# Mutating a minibinder against signal peptidase I

An aspartate stood out at the binding site on signal peptidase I from Katanobacteria. Its backbone paired with a strand of the 68-residue starting minibinder, while its side chain formed a salt bridge with an arginine on the binder's first helix. Nothing here was measured; every structure and outcome was computed.

Target sequence: MSQIETGNLNKKTLENPETRGWVLGNFIDLSLPFHSKDVEIKWGRHKKGETKDSAYVDVPTKALAILIYGKLSIKFPEQDQDIVLEKEGDYIYNEGRLHHILNVFEDSLLITIRWPSLKA

Starting binder: MELTEEQKKDRKEILEILAKKYPYAGIEVNLDKNTATIYLGPGKPPFPVRGDPENLLSSLLEMVKAAQ

In silico complex, binder last:
């Protein structure tokens, strides 16, 4: 049993593309160090030109998305907001699983943190 | 590209059906690649579908109805 684990999240997410960048949360095996019921984390690498229109069943969770580098926008059509993230540390906080449209203007890294981490 | 009102209606109906079993369900649409992907929850394998952009979501809705 190790108290310290190291690695590289680019490598981890590239080797497991089916996870879509979700690296930590309640969906991880309980015996593994990245399991948590309290929080889930996405390592979101987005290529220039990517666009996605995402809709979800609404759940009572909170989300913080943080731009580490790059430039992208997230439009929330039901909230009539279009947010551009373009500087290191720019963020969006929201509650619920909101319908949103992603447009990626430059290769970007967006870290998304949601809490709690609900398991279906 | 923006979904039409009919496409939004189909997507909503797909989500309503999926929600009965999968409370974390989501749909991601990429019209540039003519794909729609159903996600049943974090850590579950995605279910991608390709098709004609005009019929992509309506075809997916019929598949989801048939699988009920």
């Amino acid at each position: 049993m190790s108290q310290i684990e190291t690695g590289n999240l680019n490598k981890k997410t590239l080797e497991n593309p089916e996870t879509r960048g979700w690296v930590l949360g309640n969906f991880i095996d309980l015996s593994l160090p990245f399991h948590s019921k309290d929080v889930e984390i996405k390592w979101g690498r987005h290529k220039k030109g990517e666009t996605k229109d995402s809709a979800y069943v609404d759940v009572p969770t909170k989300a913080l998305a943080i731009l580490i580098y790059g430039k992208l926008s997230i439009k929330f059509p039901e909230q009539d907001q279009d947010i551009v993230l373009e500087k290191e540390g720019d963020y969006i906080y929201n509650e619920g699983r909101l319908h949103h449209i992603l447009n990626v203007f430059e290769d970007s890294l967006l870290i998304t943190i949601r809490w709690p981490s609900l398991k279906a | 590209m923006e979904l039409t009102e009919e496409q939004k209606k189909d997507r909503k109906e797909i989500l309503e059906i999926l929600a009965k079993k999968y409370p974390y369900a989501g749909i991601e649409v990429n019209l540039d690649k003519n794909t729609a992907t159903i996600y049943l929850g974090p850590g579950k394998p995605p279910f991608p579908v390709r098709g004609d952009p005009e019929n992509l979501l309506s075809s997916l809705l019929e598949m989801v109805k048939a699988a009920q």

That aspartate was target D53. Binder A25, I27 and V29 made backbone hydrogen bonds with target V57, A55 and D53, respectively, and binder R11, L15 and A19 rested along the same stretch. Below, residues belong to the binder unless labelled as the target's. Each candidate was made from the current lead, the best design up to that point.

## Candidate 1: Y24Q

Loop residue Y24 lay against target V59, L118, K119 and A120 and hydrogen-bonded to the target L118 backbone. For this binder, Y24Q was predicted to help binding greatly, and the candidate became the current lead.

Q24 gave up the packing but kept the bond to target L118 and added one to target R97, while K44 settled against target A120. An amide can both donate and accept hydrogen bonds, which probably suited it to bridging these target loops.

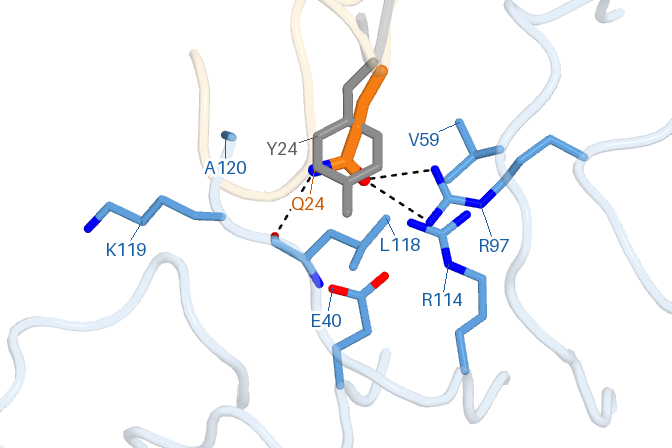
Y24Q near target V59, R97 and L118, with the old side chain gray, the new one orange and target residues blue. Each close-up shows one of several predicted models, with close polar atoms joined by dashes; the description keeps to bonds found in a majority of the models.

## Candidate 2: G26S

G26, in the first strand, only grazed target A55 and Y56. Once G26S was made, the binder was expected to grip far more loosely than the current lead, so glycine stayed.

The serine pressed against target Y56. Because its neighbours paired with the target backbone, even a small side chain may have crowded the closely spaced chains.

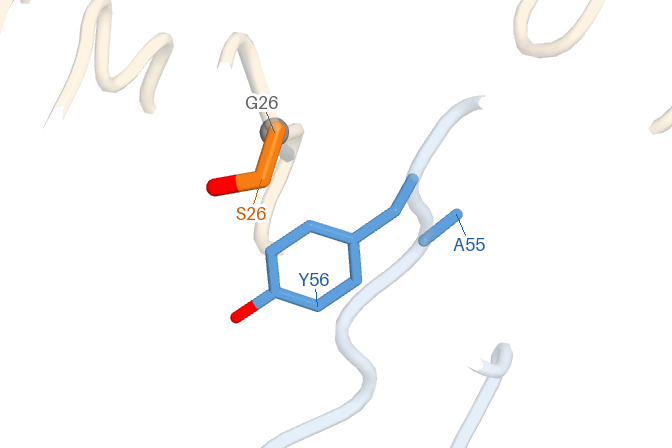
G26S beside target A55 and Y56.

## Candidate 3: P23K

Loop residue P23 made slight contact with target V59 and V57. With P23K, the binder was expected to bind much less tightly, and the mutation was dropped.

No reliable bound arrangement emerged. Proline restricts the backbone and may have steadied the loop in this design, but its sparse contacts did not explain the loss.

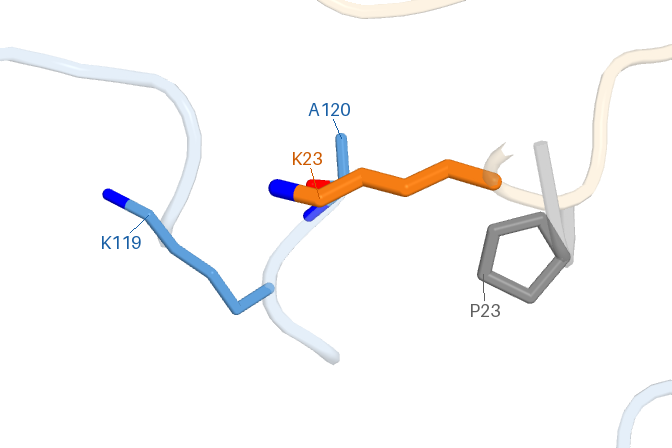
P23K overlaid on the earlier design's pose, near target K119 and A120.

## Candidate 4: M1Q, A25L, P42E and G43A

All of these positions lay in loops. M1 had no lasting target contact, A25 paired with the target V57 backbone, P42 rested on target W22 and F27, and G43 brushed target T19, W22 and F27. Following these mutations, the binder was predicted to bind far more weakly, and none was kept.

The binder could not be placed with confidence. Putting a carboxylate against aromatic rings may have been costly, but no single mutation could be blamed.

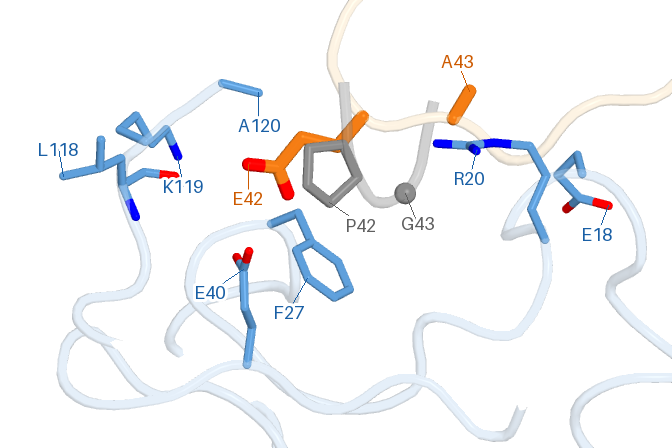
P42E and G43A overlaid on the earlier design's pose, near target E18, R20 and F27.

## Candidate 5: A25G

A25, just before the first strand, shared a backbone hydrogen bond with target V57. The binder bearing A25G was modelled as engaging the target less tightly than the current lead, so alanine remained.

The backbone bond survived, and D32 gained a bond to the target T51 backbone, so the contacts did not explain the decline. Glycine's flexibility may have made the loop harder to order.

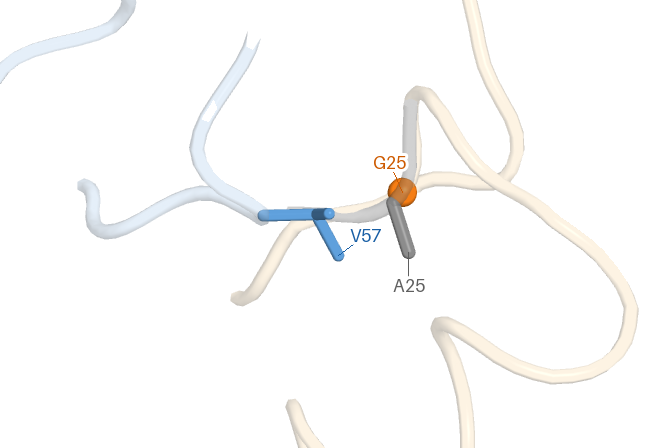
A25G beside target V57.

## Candidate 6: Q24E

Q24 hydrogen-bonded from its loop to target R97 and the target L118 backbone. With Q24E on the binder, computed affinity fell sharply relative to the current lead, which kept glutamine.

No dependable complex was obtained. Glutamate might seem a natural partner for arginine, but it cannot donate a hydrogen bond to a backbone carbonyl. That limitation, or repulsion from nearby target E40, could explain why it fared poorly.

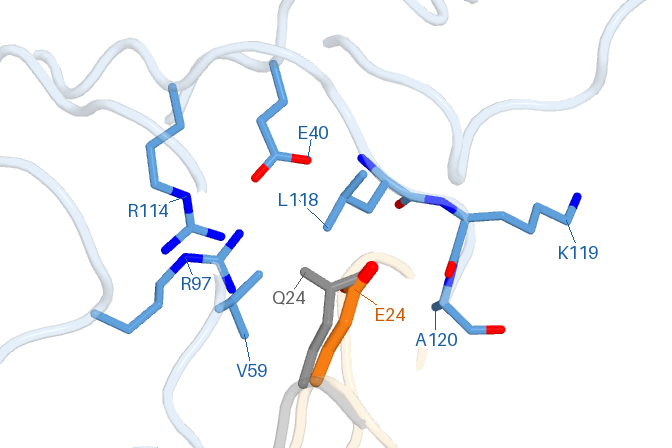
Q24E overlaid on the earlier design's pose, near target E40, R97, R114 and L118.

## Candidate 7: K8E

K8, on the first helix, had no consistent contact with the target. For this binder, K8E was predicted to help binding, and it joined the current lead.

E8 sat near target D53, a like-charge pairing that would not itself explain a gain. However, R11 now also packed against target D53, so the glutamate may have helped position that arginine from one helical turn away.

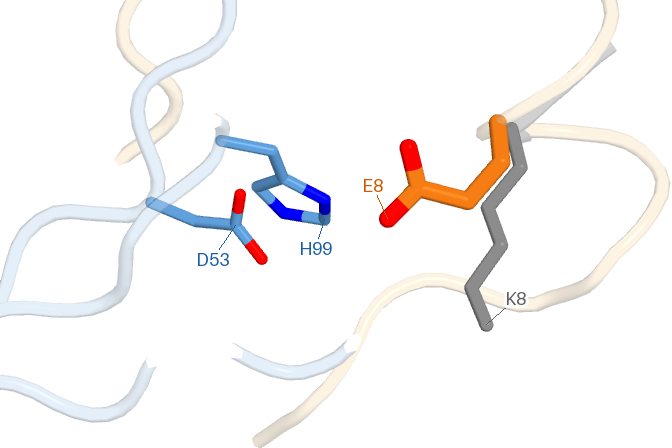
K8E near target D53 and H99.

## Candidate 8: P23K

In the lead carrying E8, loop residue P23 still only skimmed target V57 and V59. Once P23K was made, the predicted grip was far looser than the current lead's, and proline stayed.

The binder's placement was again uncertain, leaving no lysine contacts to interpret.

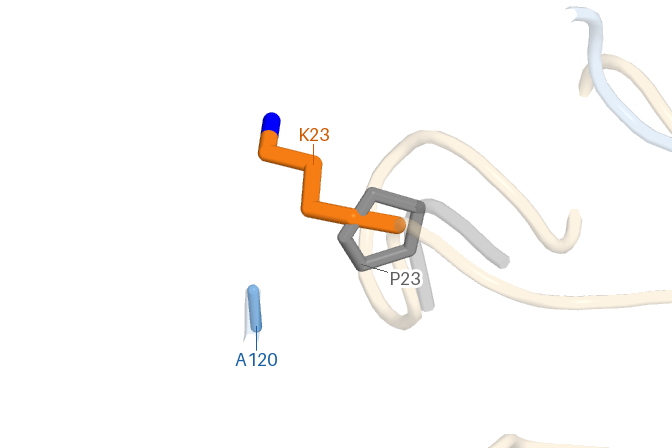
P23K overlaid on the earlier design's pose, near target A120.

## Candidate 9: L3A, E8W, R11G and A25K

Loop residue L3 leaned on target D53, with helical E8 nearby. R11 formed a salt bridge with target D53, hydrogen-bonded to that residue's backbone and to target H99, and packed against target D53 and A55. A25 paired with target V57. Following these mutations, modelled binding was much weaker, and the candidate was discarded.

No convincing binding mode remained. Losing the well-connected arginine was a plausible cause, although its effect was never isolated.

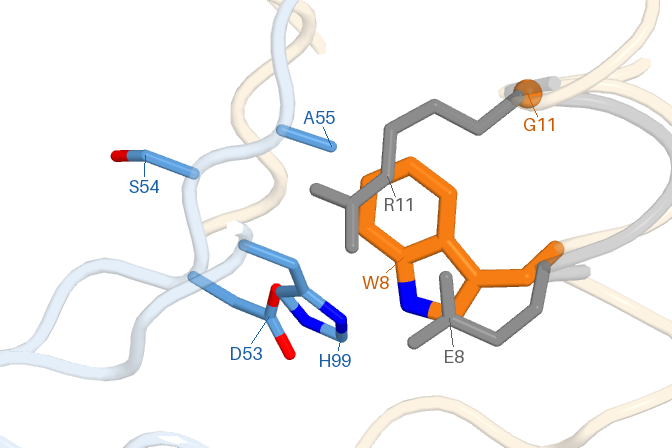
R11G and E8W overlaid on the earlier design's pose, near target D53, A55 and H99.

## Candidate 10: G26S

Strand residue G26 still lightly touched target A55 and Y56. The binder bearing G26S was predicted to engage the target far less tightly than the current lead and was set aside.

This time the complex could not be modelled reliably. Crowding beside the paired backbones remained a reasonable guess.

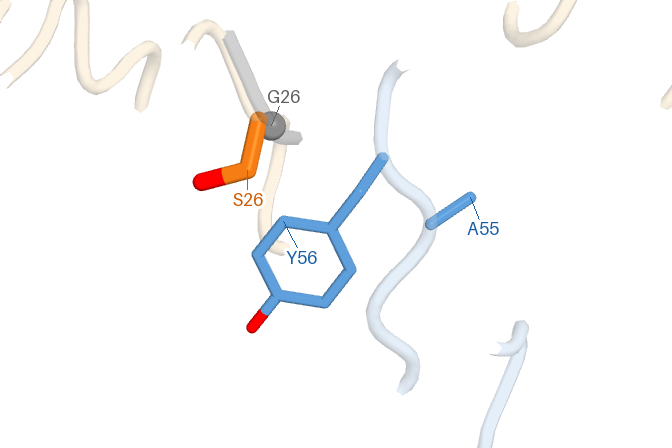
G26S overlaid on the earlier design's pose, beside target A55 and Y56.

## Candidate 11: I27V

I27, in the first strand, made a backbone hydrogen bond with target A55. The binder bearing I27V was expected to engage the target more tightly than the current lead, and replaced it.

V27 kept that bond, and Y39 gained a hydrogen bond to target R20. Both isoleucine and valine favor strands; the smaller valine may have let the binder settle better, though its own contacts showed no cause.

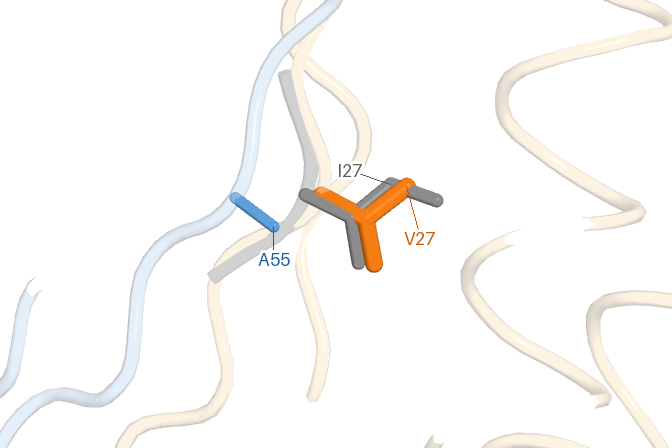
I27V beside target A55.

## Candidate 12: P23K

With V27 in place, loop residue P23 remained at the fringe of target V57 and V59. The computed affinity of the P23K variant roughly matched that of the current lead, which was retained.

K23 made the same faint contacts, while Y39 traded its bond to target R20 for one to target W22 and packed against target Y56. The need for proline apparently depended on the rest of the binder, for reasons the contacts left unclear.

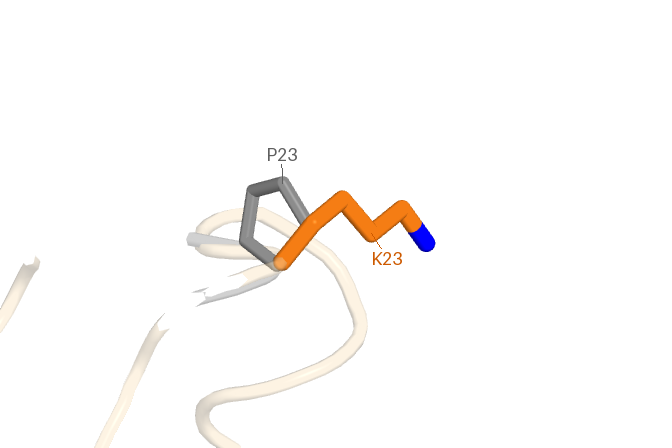
P23K, with no target residue close enough to be drawn.

## Candidate 13: G26S

G26, now next to V27 in the strand, made glancing contact with target A55 and Y56. For this binder, G26S was predicted to hinder binding severely, and it was rejected.

No trustworthy placement was found. Serine's poor showing in different leads suggested a persistent need for glycine's small size or backbone freedom.

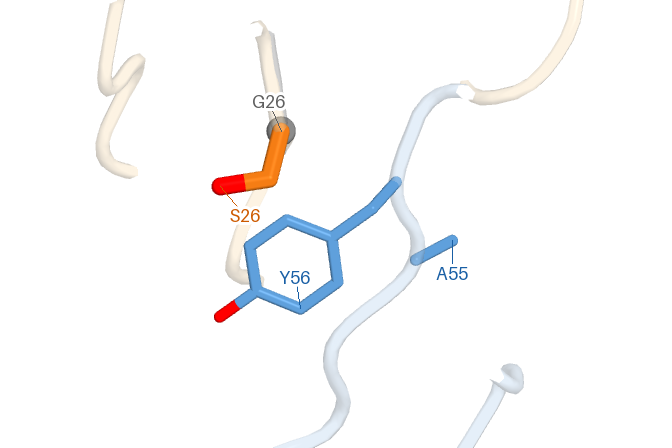
G26S overlaid on the earlier design's pose, with target A55 and Y56.

## Candidate 14: Y22M, D32K, P46S and S58A

Loop residues Y22 and D32 brushed target V57 and T51, respectively. P46, in the third strand, rested on target R20, and S58, in the second helix, had no stable target contact. Once these mutations were made, the binder was expected to grip more tightly than the current lead, and all were carried forward.

K32 hydrogen-bonded to the target G49 backbone and lay against target T51. M22 and S46 only grazed target V57 and R20, respectively, and A58 remained uninvolved. Lysine's reach and hydrogen-bond donation may have helped, but the gain belonged to the set.

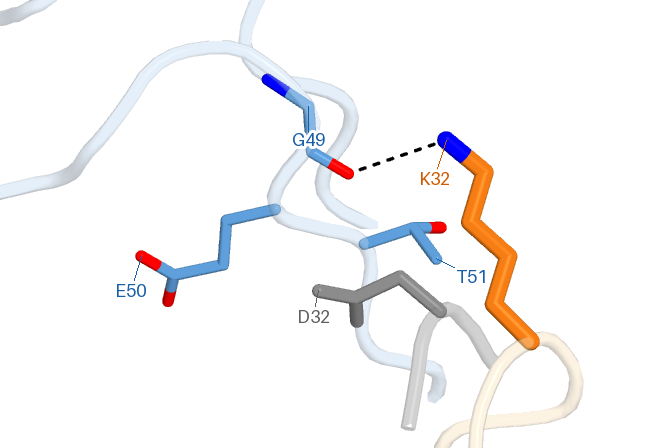
D32K near target G49, E50 and T51.

## Candidate 15: Y39V

Y39, in the second strand, packed against target R20 and Y56 and hydrogen-bonded to target W22. With Y39V, the binder was expected to bind about as tightly, and the current lead stood.

V39 scarcely reached target R20. L15 lost its packing with target A55 and Y56, as did A19 with target V57, while the Q24 backbone gained a bond to target R97. Either that bond compensated or the lost contacts contributed little.

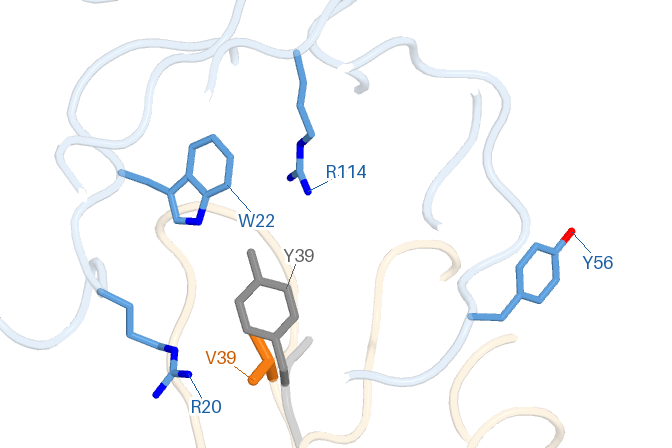
Y39V near target R20, W22, Y56 and R114.

## Candidate 16: L15K

L15, on the first helix, covered target A55 and Y56. Following L15K, the binder was predicted to bind far more weakly, so leucine stayed.

K15 lay against target Y56 and V57, while target V57 lost both its packing with A19 and its backbone bond with A25. A charge on this largely nonpolar patch probably disturbed the backbone pairing, which may have mattered more than the lost packing.

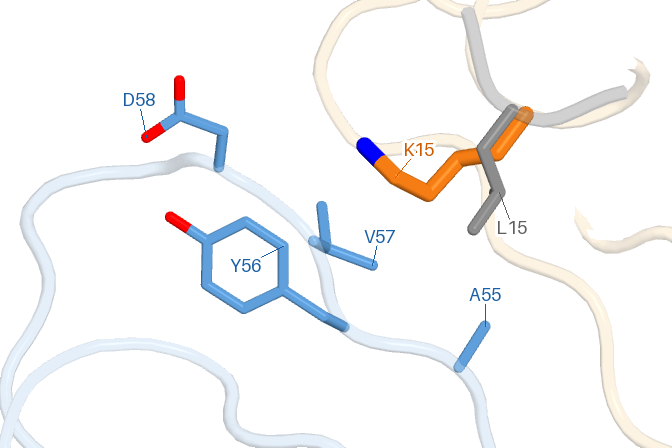
L15K near target A55, Y56, V57 and D58.

## The final design

Candidate 14 was the best overall, with predicted binding far better than the starting design's. It carried K8E, Y22M, Y24Q, I27V, D32K, P46S and S58A.

Final binder: MELTEEQEKDRKEILEILAKKMPQAGVEVNLKKNTATIYLGPGKPSFPVRGDPENLLASLLEMVKAAQ

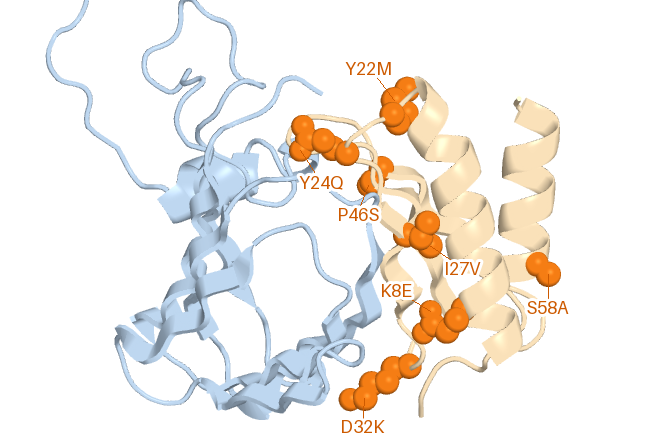
The final complex, with the target pale blue, the binder pale orange and side chains that differ from the start as orange spheres.

## What this target wants from a binder

The predictions favored backbone pairing from binder positions 25, 27 and 29 to target V57, A55 and D53. Along that segment, they preferred alanine over glycine at 25, glycine over serine at 26, and valine over isoleucine at 27. At 24, they favored a neutral amide able to link target R97 with the target L118 backbone.

On the helix, the favored designs held nonpolar leucine at 15, glutamate at 8, and arginine at 11 facing target D53 and H99. R11, K32 near target G49, and P42 against target W22 and F27 all looked useful, but none was changed alone. Position 39 accepted either tyrosine or valine, and proline was the safer choice at 23, although one lead tolerated lysine.

The clearest things to avoid, by these predictions, were serine at 26, a negative charge at 24 and a positive charge at 15.